# Fitting a minibinder to head completion protein

This site on head completion protein poses a mixed chemical problem. Aromatic and aliphatic side chains lie among acidic and basic ones, so a binder must cover greasy surface while accommodating the charges beside it.

Target sequence: MYIGTFVRDSLKEEADGFKYWISKNENGEDFYELRNAKKERYVVITNPDNDVVCGIDEEGRFSFHKPYKVYFVDDIPNYVELDRFTYDGNSFEKFINVEVWKYNMNLEIKEEMMESFMLGEPRPDLVEKRKAVEAYTGDGKNPPLPFKSKYMQ

Starting minibinder, 89 residues: MPFFVAAVNVKEGEFLYLDSKPRRVRLTGLEVYDLSEDSTAYIAKDEKGKEYIAIFDKEKEVLELYEKRDFPRAVRVIRERFGFELELN

All structures and outcomes here are computed predictions, untested by experiment. Target residues are always labelled as such, and all others belong to the binder. Each variant is made from the working design, the best so far, and compared with it.

## The strands and neighboring loops

What does A7V do in the loop after strand 1?

Result: Predicted binding is essentially unchanged, and A7 stays. Neither side chain holds a steady target contact, although F4 loses its packing against target I45, H65 and Y68.

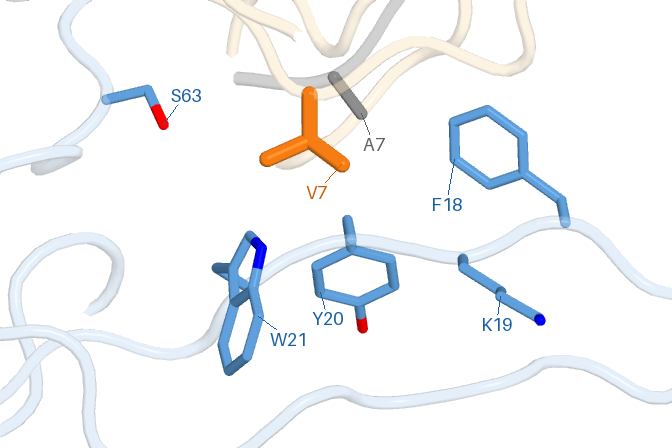
A7V is shown near target F18, K19, Y20 and W21, with the old side chain gray, the new one orange and target residues blue. Only one of the repeated predictions is pictured each time, with dashes for its possible hydrogen bonds; the text counts only contacts that most of the models share.

How do P2E, F4D, R24E and E80I fare together?

Result: The calculation disfavors them, and finds no reliable pose. Originally, P2 touches target L82, F4 nestles among target I45, F62, H65 and Y68, R24 pairs with target E14 and D16, and E80 pairs with target R84. Placing acids against greasy or acidic surface is a plausible cause.

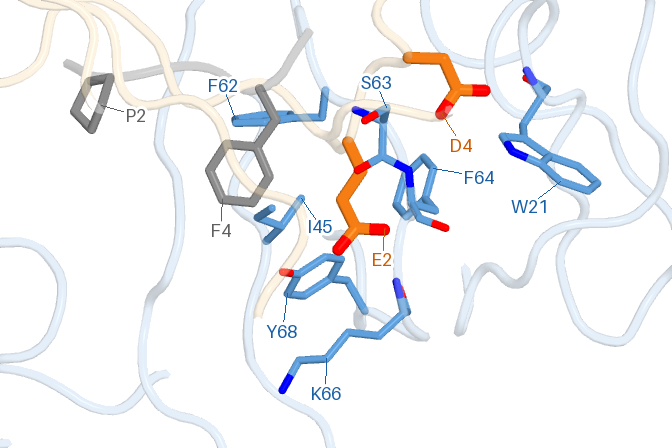
F4D and P2E are laid onto the earlier pose, near target I45, F62 and Y68.

What follows from R23N in strand 3 and K60E in a loop?

Result: The pair is predicted to boost binding and enters the working design. Position 23 has no steady partner, and position 60 rests against target H65 either way. R73 gains a salt bridge to target E81. Reduced positive charge may help, but neither change is tested alone.

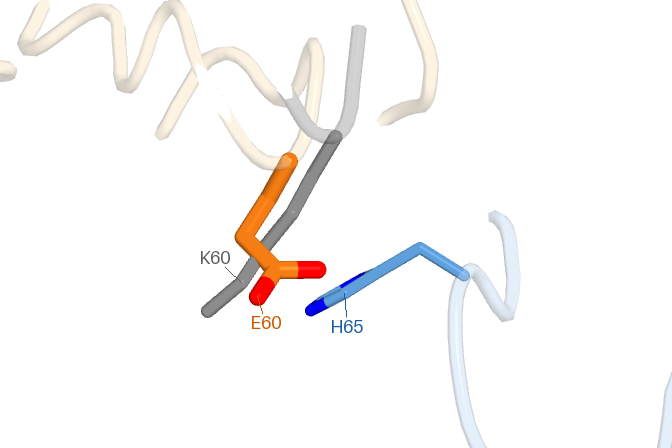
K60E is shown beside target H65.

Does lengthening an acid in strand 2, D19E, matter?

Result: It diminishes predicted binding. D19 has no steady contact, and E19 only grazes target F18. The pose shifts and L18 loses target F18 and Y20, suggesting that lost aromatic packing outweighs new contacts elsewhere.

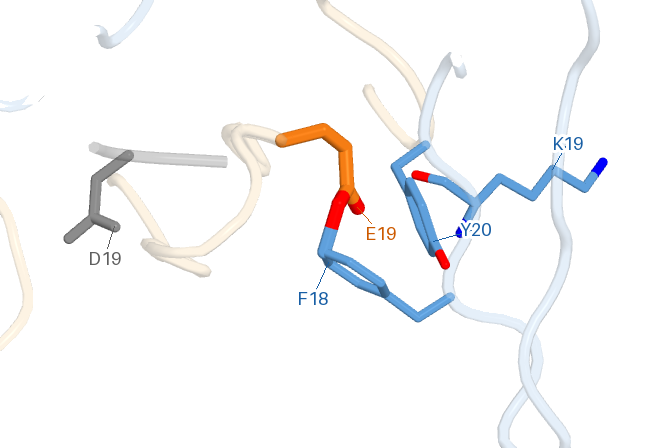
D19E appears near target F18, K19 and Y20, with the old binder laid onto the new pose.

What happens with V5H, Y66F, V77Y and R81Y?

Result: This variant is disfavored by the calculation. In a shifted pose, position 5 trades target R61 for target F62, positions 66 and 77 lose glancing contact with target L82, and position 81 loses its salt bridge to target D83. Any of these could contribute.

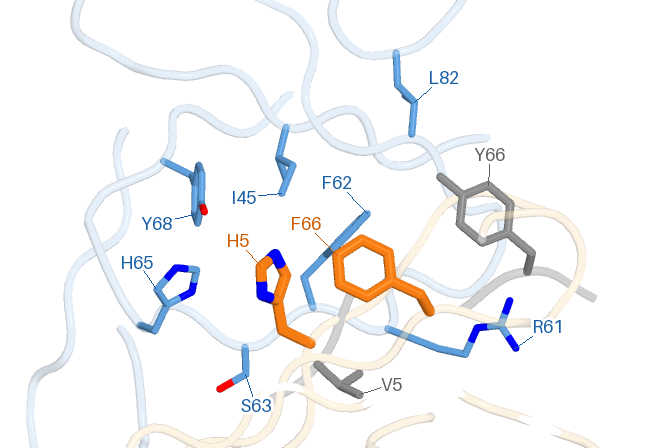
V5H and Y66F are shown with target R61, F62 and L82.

How does the site respond to F3W, F4W, D19E and S20G?

Result: Predicted binding diminishes sharply, with no dependable pose. In the working design, F3 lies against target D57 and R61, F4 occupies its largely aromatic patch, and S20 hydrogen-bonds to target E59. The tryptophans may be too bulky, and glycine lacks serine's hydroxyl.

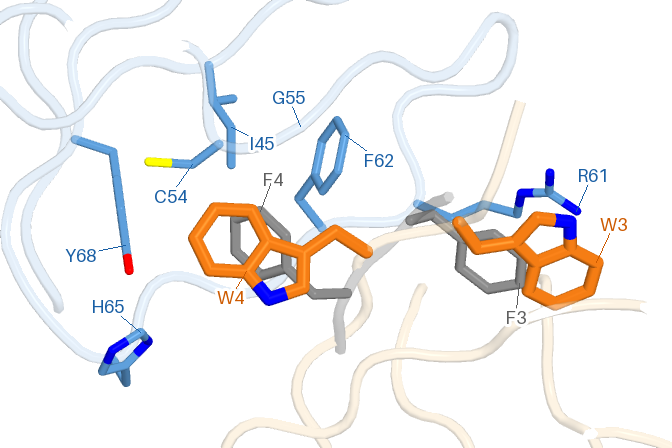
F4W and F3W are shown among target I45, R61, F62 and Y68.

What does L16P do in strand 2?

Result: The calculation strongly disfavors it and cannot place the binder with confidence. L16 normally leans on target F18. Proline restricts the backbone and lacks an amide hydrogen, which may unsettle the strand in this particular sequence.

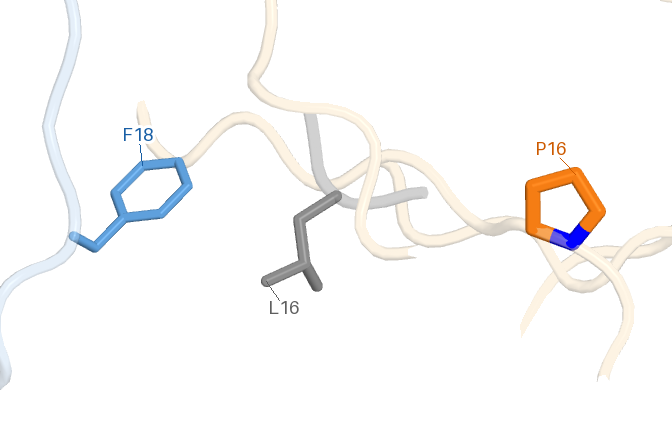
L16P is laid onto the earlier pose beside target F18.

## The helix and the flanking strands

What comes of combining K21W in a loop with R76Y in the helix?

Result: Binding is predicted to diminish. Unlike K21, W21 engages target Y20, Y32 and N36. However, the pose shifts, position 76 loses its salt bridge to target E81, and R73 and E80 lose theirs too. The new packing apparently cannot compensate.

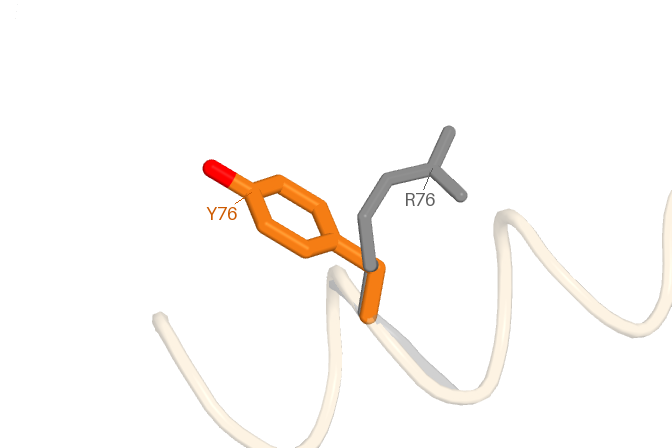
R76Y is shown with the old binder laid onto the new pose and no target residue close enough to draw.

What is the effect of R79S in the helix?

Result: It is disfavored by the calculation. R79 reaches target Y151, whereas serine finds no steady partner, and neighboring salt bridges to target E81 and D83 disappear. Arginine may help seat the whole helix.

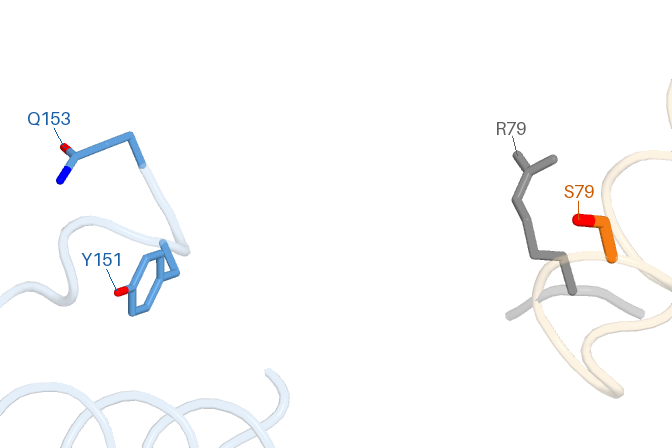
R79S is shown with target Y151 and Q153.

How do V5Q, L16I, K21W and R24F perform?

Result: They greatly diminish predicted binding and leave the pose uncertain. Beforehand, V5 touches target R61 and L16 touches target F18. Phenylalanine cannot reproduce R24's salt bridges to target E14 and D16, though that is only one possible cause.

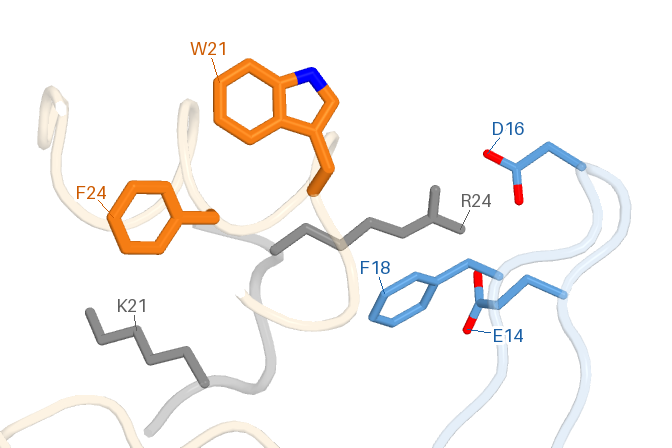
R24F and K21W are laid onto the earlier pose, with target E14, D16 and F18.

What does adding a hydroxyl to strand 1 through A6S do?

Result: The calculation strongly favors it, and S6 joins the working design. Both residues make a backbone hydrogen bond to target S63, so local contacts do not explain the gain. Farther away, R79 meets target Y103 and E80 hydrogen-bonds to target N104.

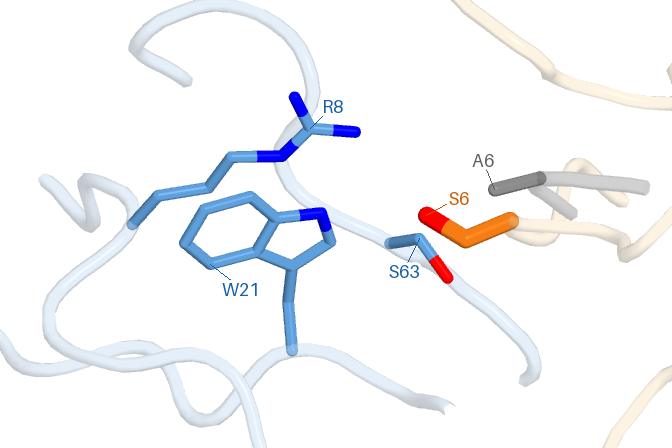
A6S is shown near target R8, W21 and S63.

How does an aromatic side chain, R79W, suit the helix?

Result: Predicted binding diminishes. Tryptophan loses arginine's contact with target Y103, while M1 and R73 let go of target E81. Since serine is also disfavored, arginine's combination of reach and charge may matter more than bulk.

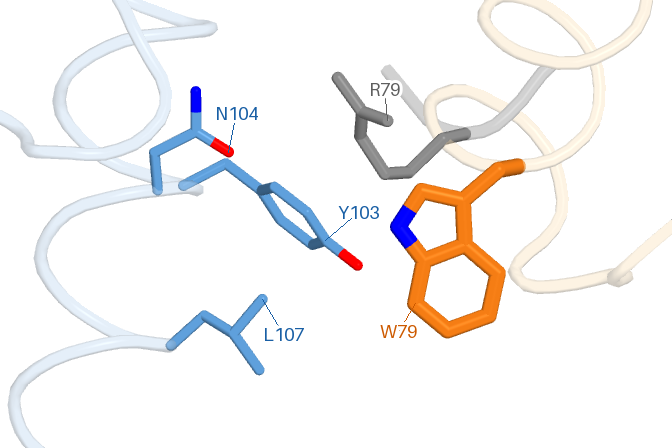
R79W is shown with target Y103, N104 and L107.

What about P72K, earlier in the helix?

Result: The calculation is indifferent, so P72 stays. Neither residue steadily contacts the target. New hydrogen bonds to target S63 and R8 may offset packing lost by F4 and V5.

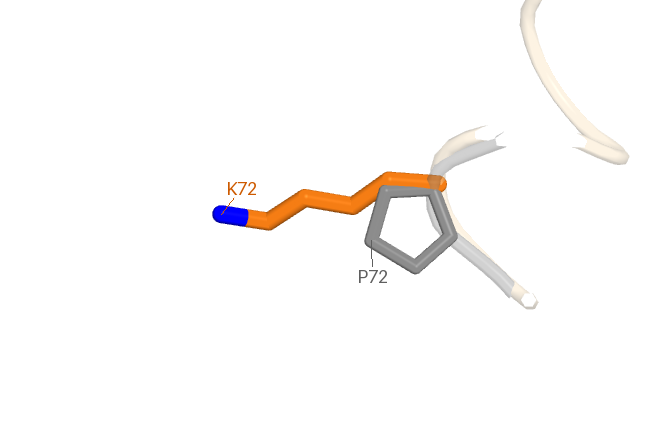
P72K is shown with no target residue near enough to draw.

## Across the binding face

What happens with F3R, L18W, E67Q and R73N?

Result: The set is heavily disfavored by the calculation, and no trustworthy pose emerges. Previously, F3 and E67 meet target R61, L18 covers target F18 and Y20, and R73 pairs with target E81. Charge repulsion, crowding and lost salt bridges are all candidate explanations.

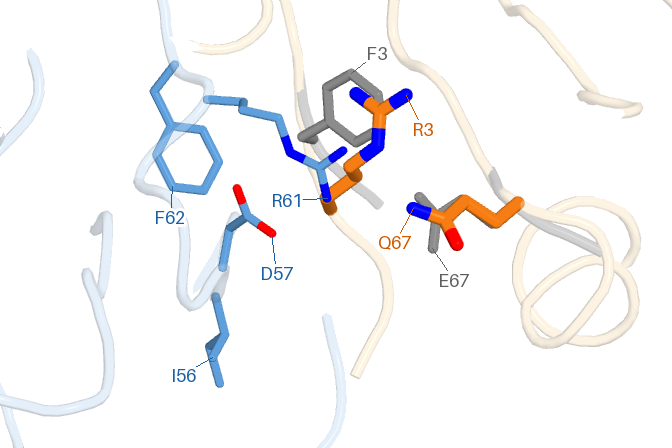
F3R and E67Q are laid onto the earlier pose near target D57, R61 and F62.

What if S6A and E60K restore two starting residues?

Result: Binding is predicted to diminish greatly. A6 only brushes target S63, where S6 makes a backbone hydrogen bond, and position 60 still touches target H65. R24 also loses its salt bridge to target E14. This agrees with the earlier preference for S6 but leaves E60's share unresolved.

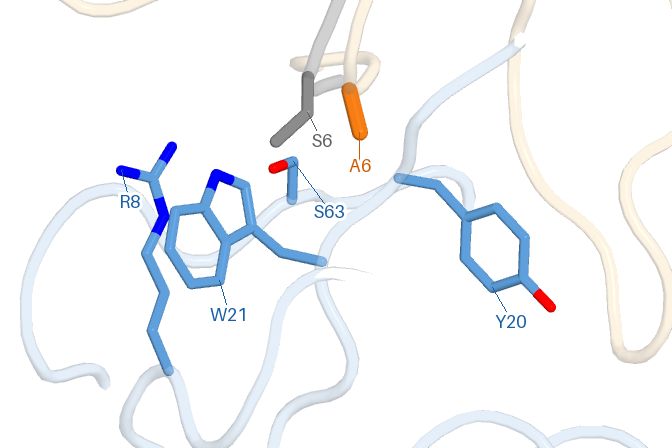
S6A is shown near target R8, Y20, W21 and S63.

How do E14K, L16P, P22L and L86F fare together?

Result: They are favored by the calculation, and all enter the working design. P16 sits against target F18, which L16 by now only grazes, and L22 adds contact with target Y32. N9 engages target F18 and K19, although S6 loses its backbone hydrogen bond. Positions 14 and 86 have no steady partners. Because L16P alone is strongly disfavored in an earlier design, its effect seems to depend on context, perhaps including removal of the other proline, P22.

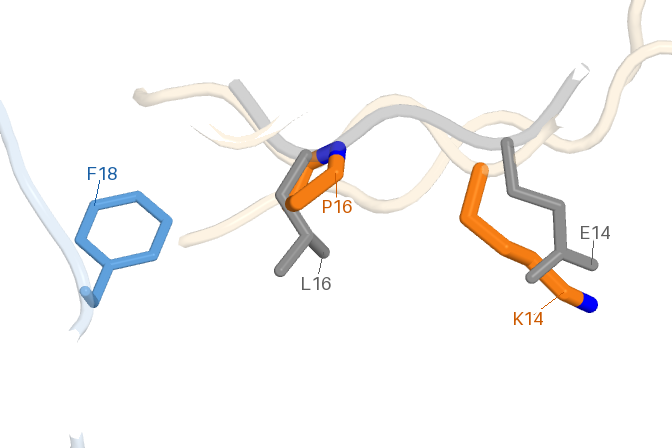
L16P and E14K are shown with target F18.

What follows from P2A, F3Y, R24M and E60Y?

Result: The combination diminishes predicted binding. A2 trades packing against target L82 for a backbone hydrogen bond to target I56, Y3 adds target D57 and F62, and Y60 adds target R8. M24 keeps target F18 but gives up the salt bridges to target E14 and D16, possibly outweighing those additions.

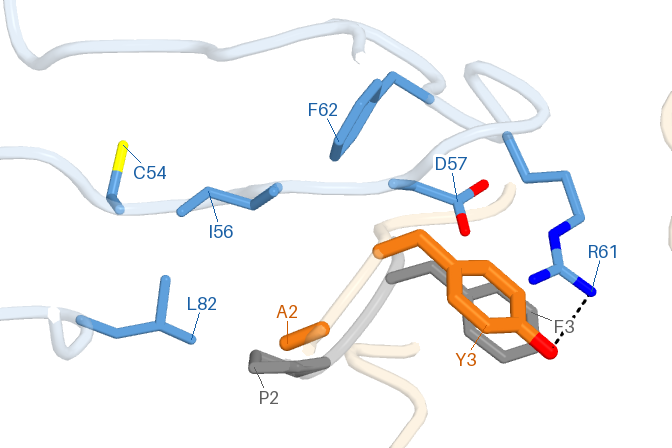
P2A and F3Y are shown among target I56, D57, R61, F62 and L82.

What do N9E, E60D, R73Y and R79K do?

Result: The calculation disfavors them by a wide margin. E9 loses asparagine's hydrogen bond to the backbone of target K19, D60 no longer reaches target K66, and Y73 cannot form the salt bridge to target E81. K79 loses target Y103 and Y151 despite keeping the charge. These costs cannot be separated.

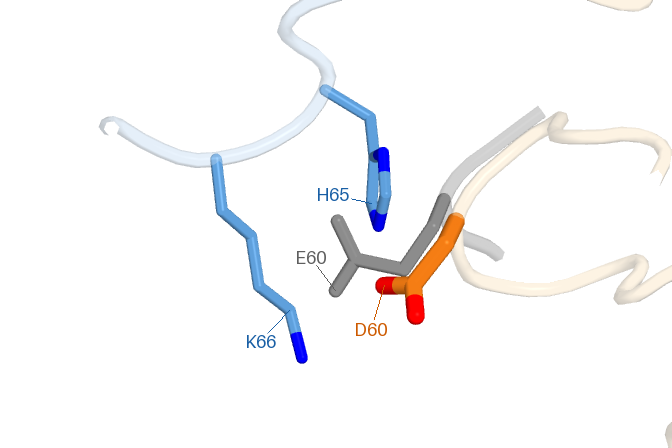
E60D is shown beside target H65 and K66.

## What this target wants

The best design carries A6S, E14K, L16P, P22L, R23N, K60E and L86F. The calculation strongly favors it over the start and models its interface confidently.

Final sequence: MPFFVSAVNVKEGKFPYLDSKLNRVRLTGLEVYDLSEDSTAYIAKDEKGKEYIAIFDKEEEVLELYEKRDFPRAVRVIRERFGFEFELN

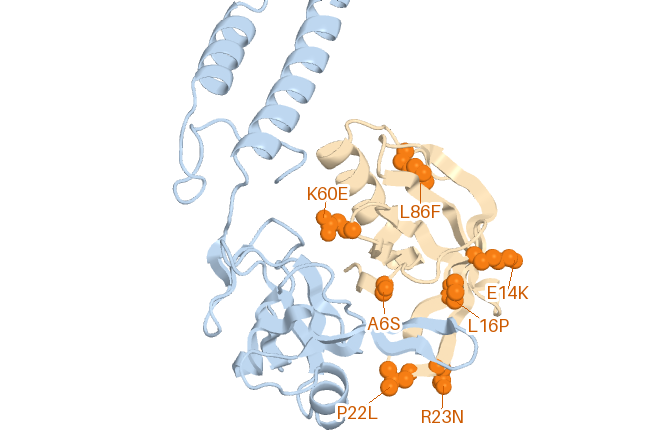
The final complex shows the target in pale blue, the binder in pale orange and side chains that differ from the start as orange spheres.

The predictions favor nonpolar packing bordered by matched charges. Phenylalanine at position 4 fits against target I45, F62 and H65, while M1 and P2 cover target L82. Aliphatic residues at 16, 18 and 22 meet target F18, Y20 and Y32. Small polar residues suit positions 9 and 20, which hydrogen-bond to target K19 and E59. Serine at 6 is the only change favored in isolation, though the reason is unclear.

Among charged residues, the predictions favor arginine at 24 facing target E14 and D16, glutamates at 67 and 80 facing target R61 and R84, and arginines at 73, 76 and 81 facing target E81 and D83. Arginine also suits position 79, beside target Y103 and Y151.

The calculation argues against D19E, against replacing R79, and against combinations that remove these salt bridges or replace F4. Extra aromatic bulk is no dependable route to stronger predicted binding, and proline at 16 is supported only alongside its accompanying changes.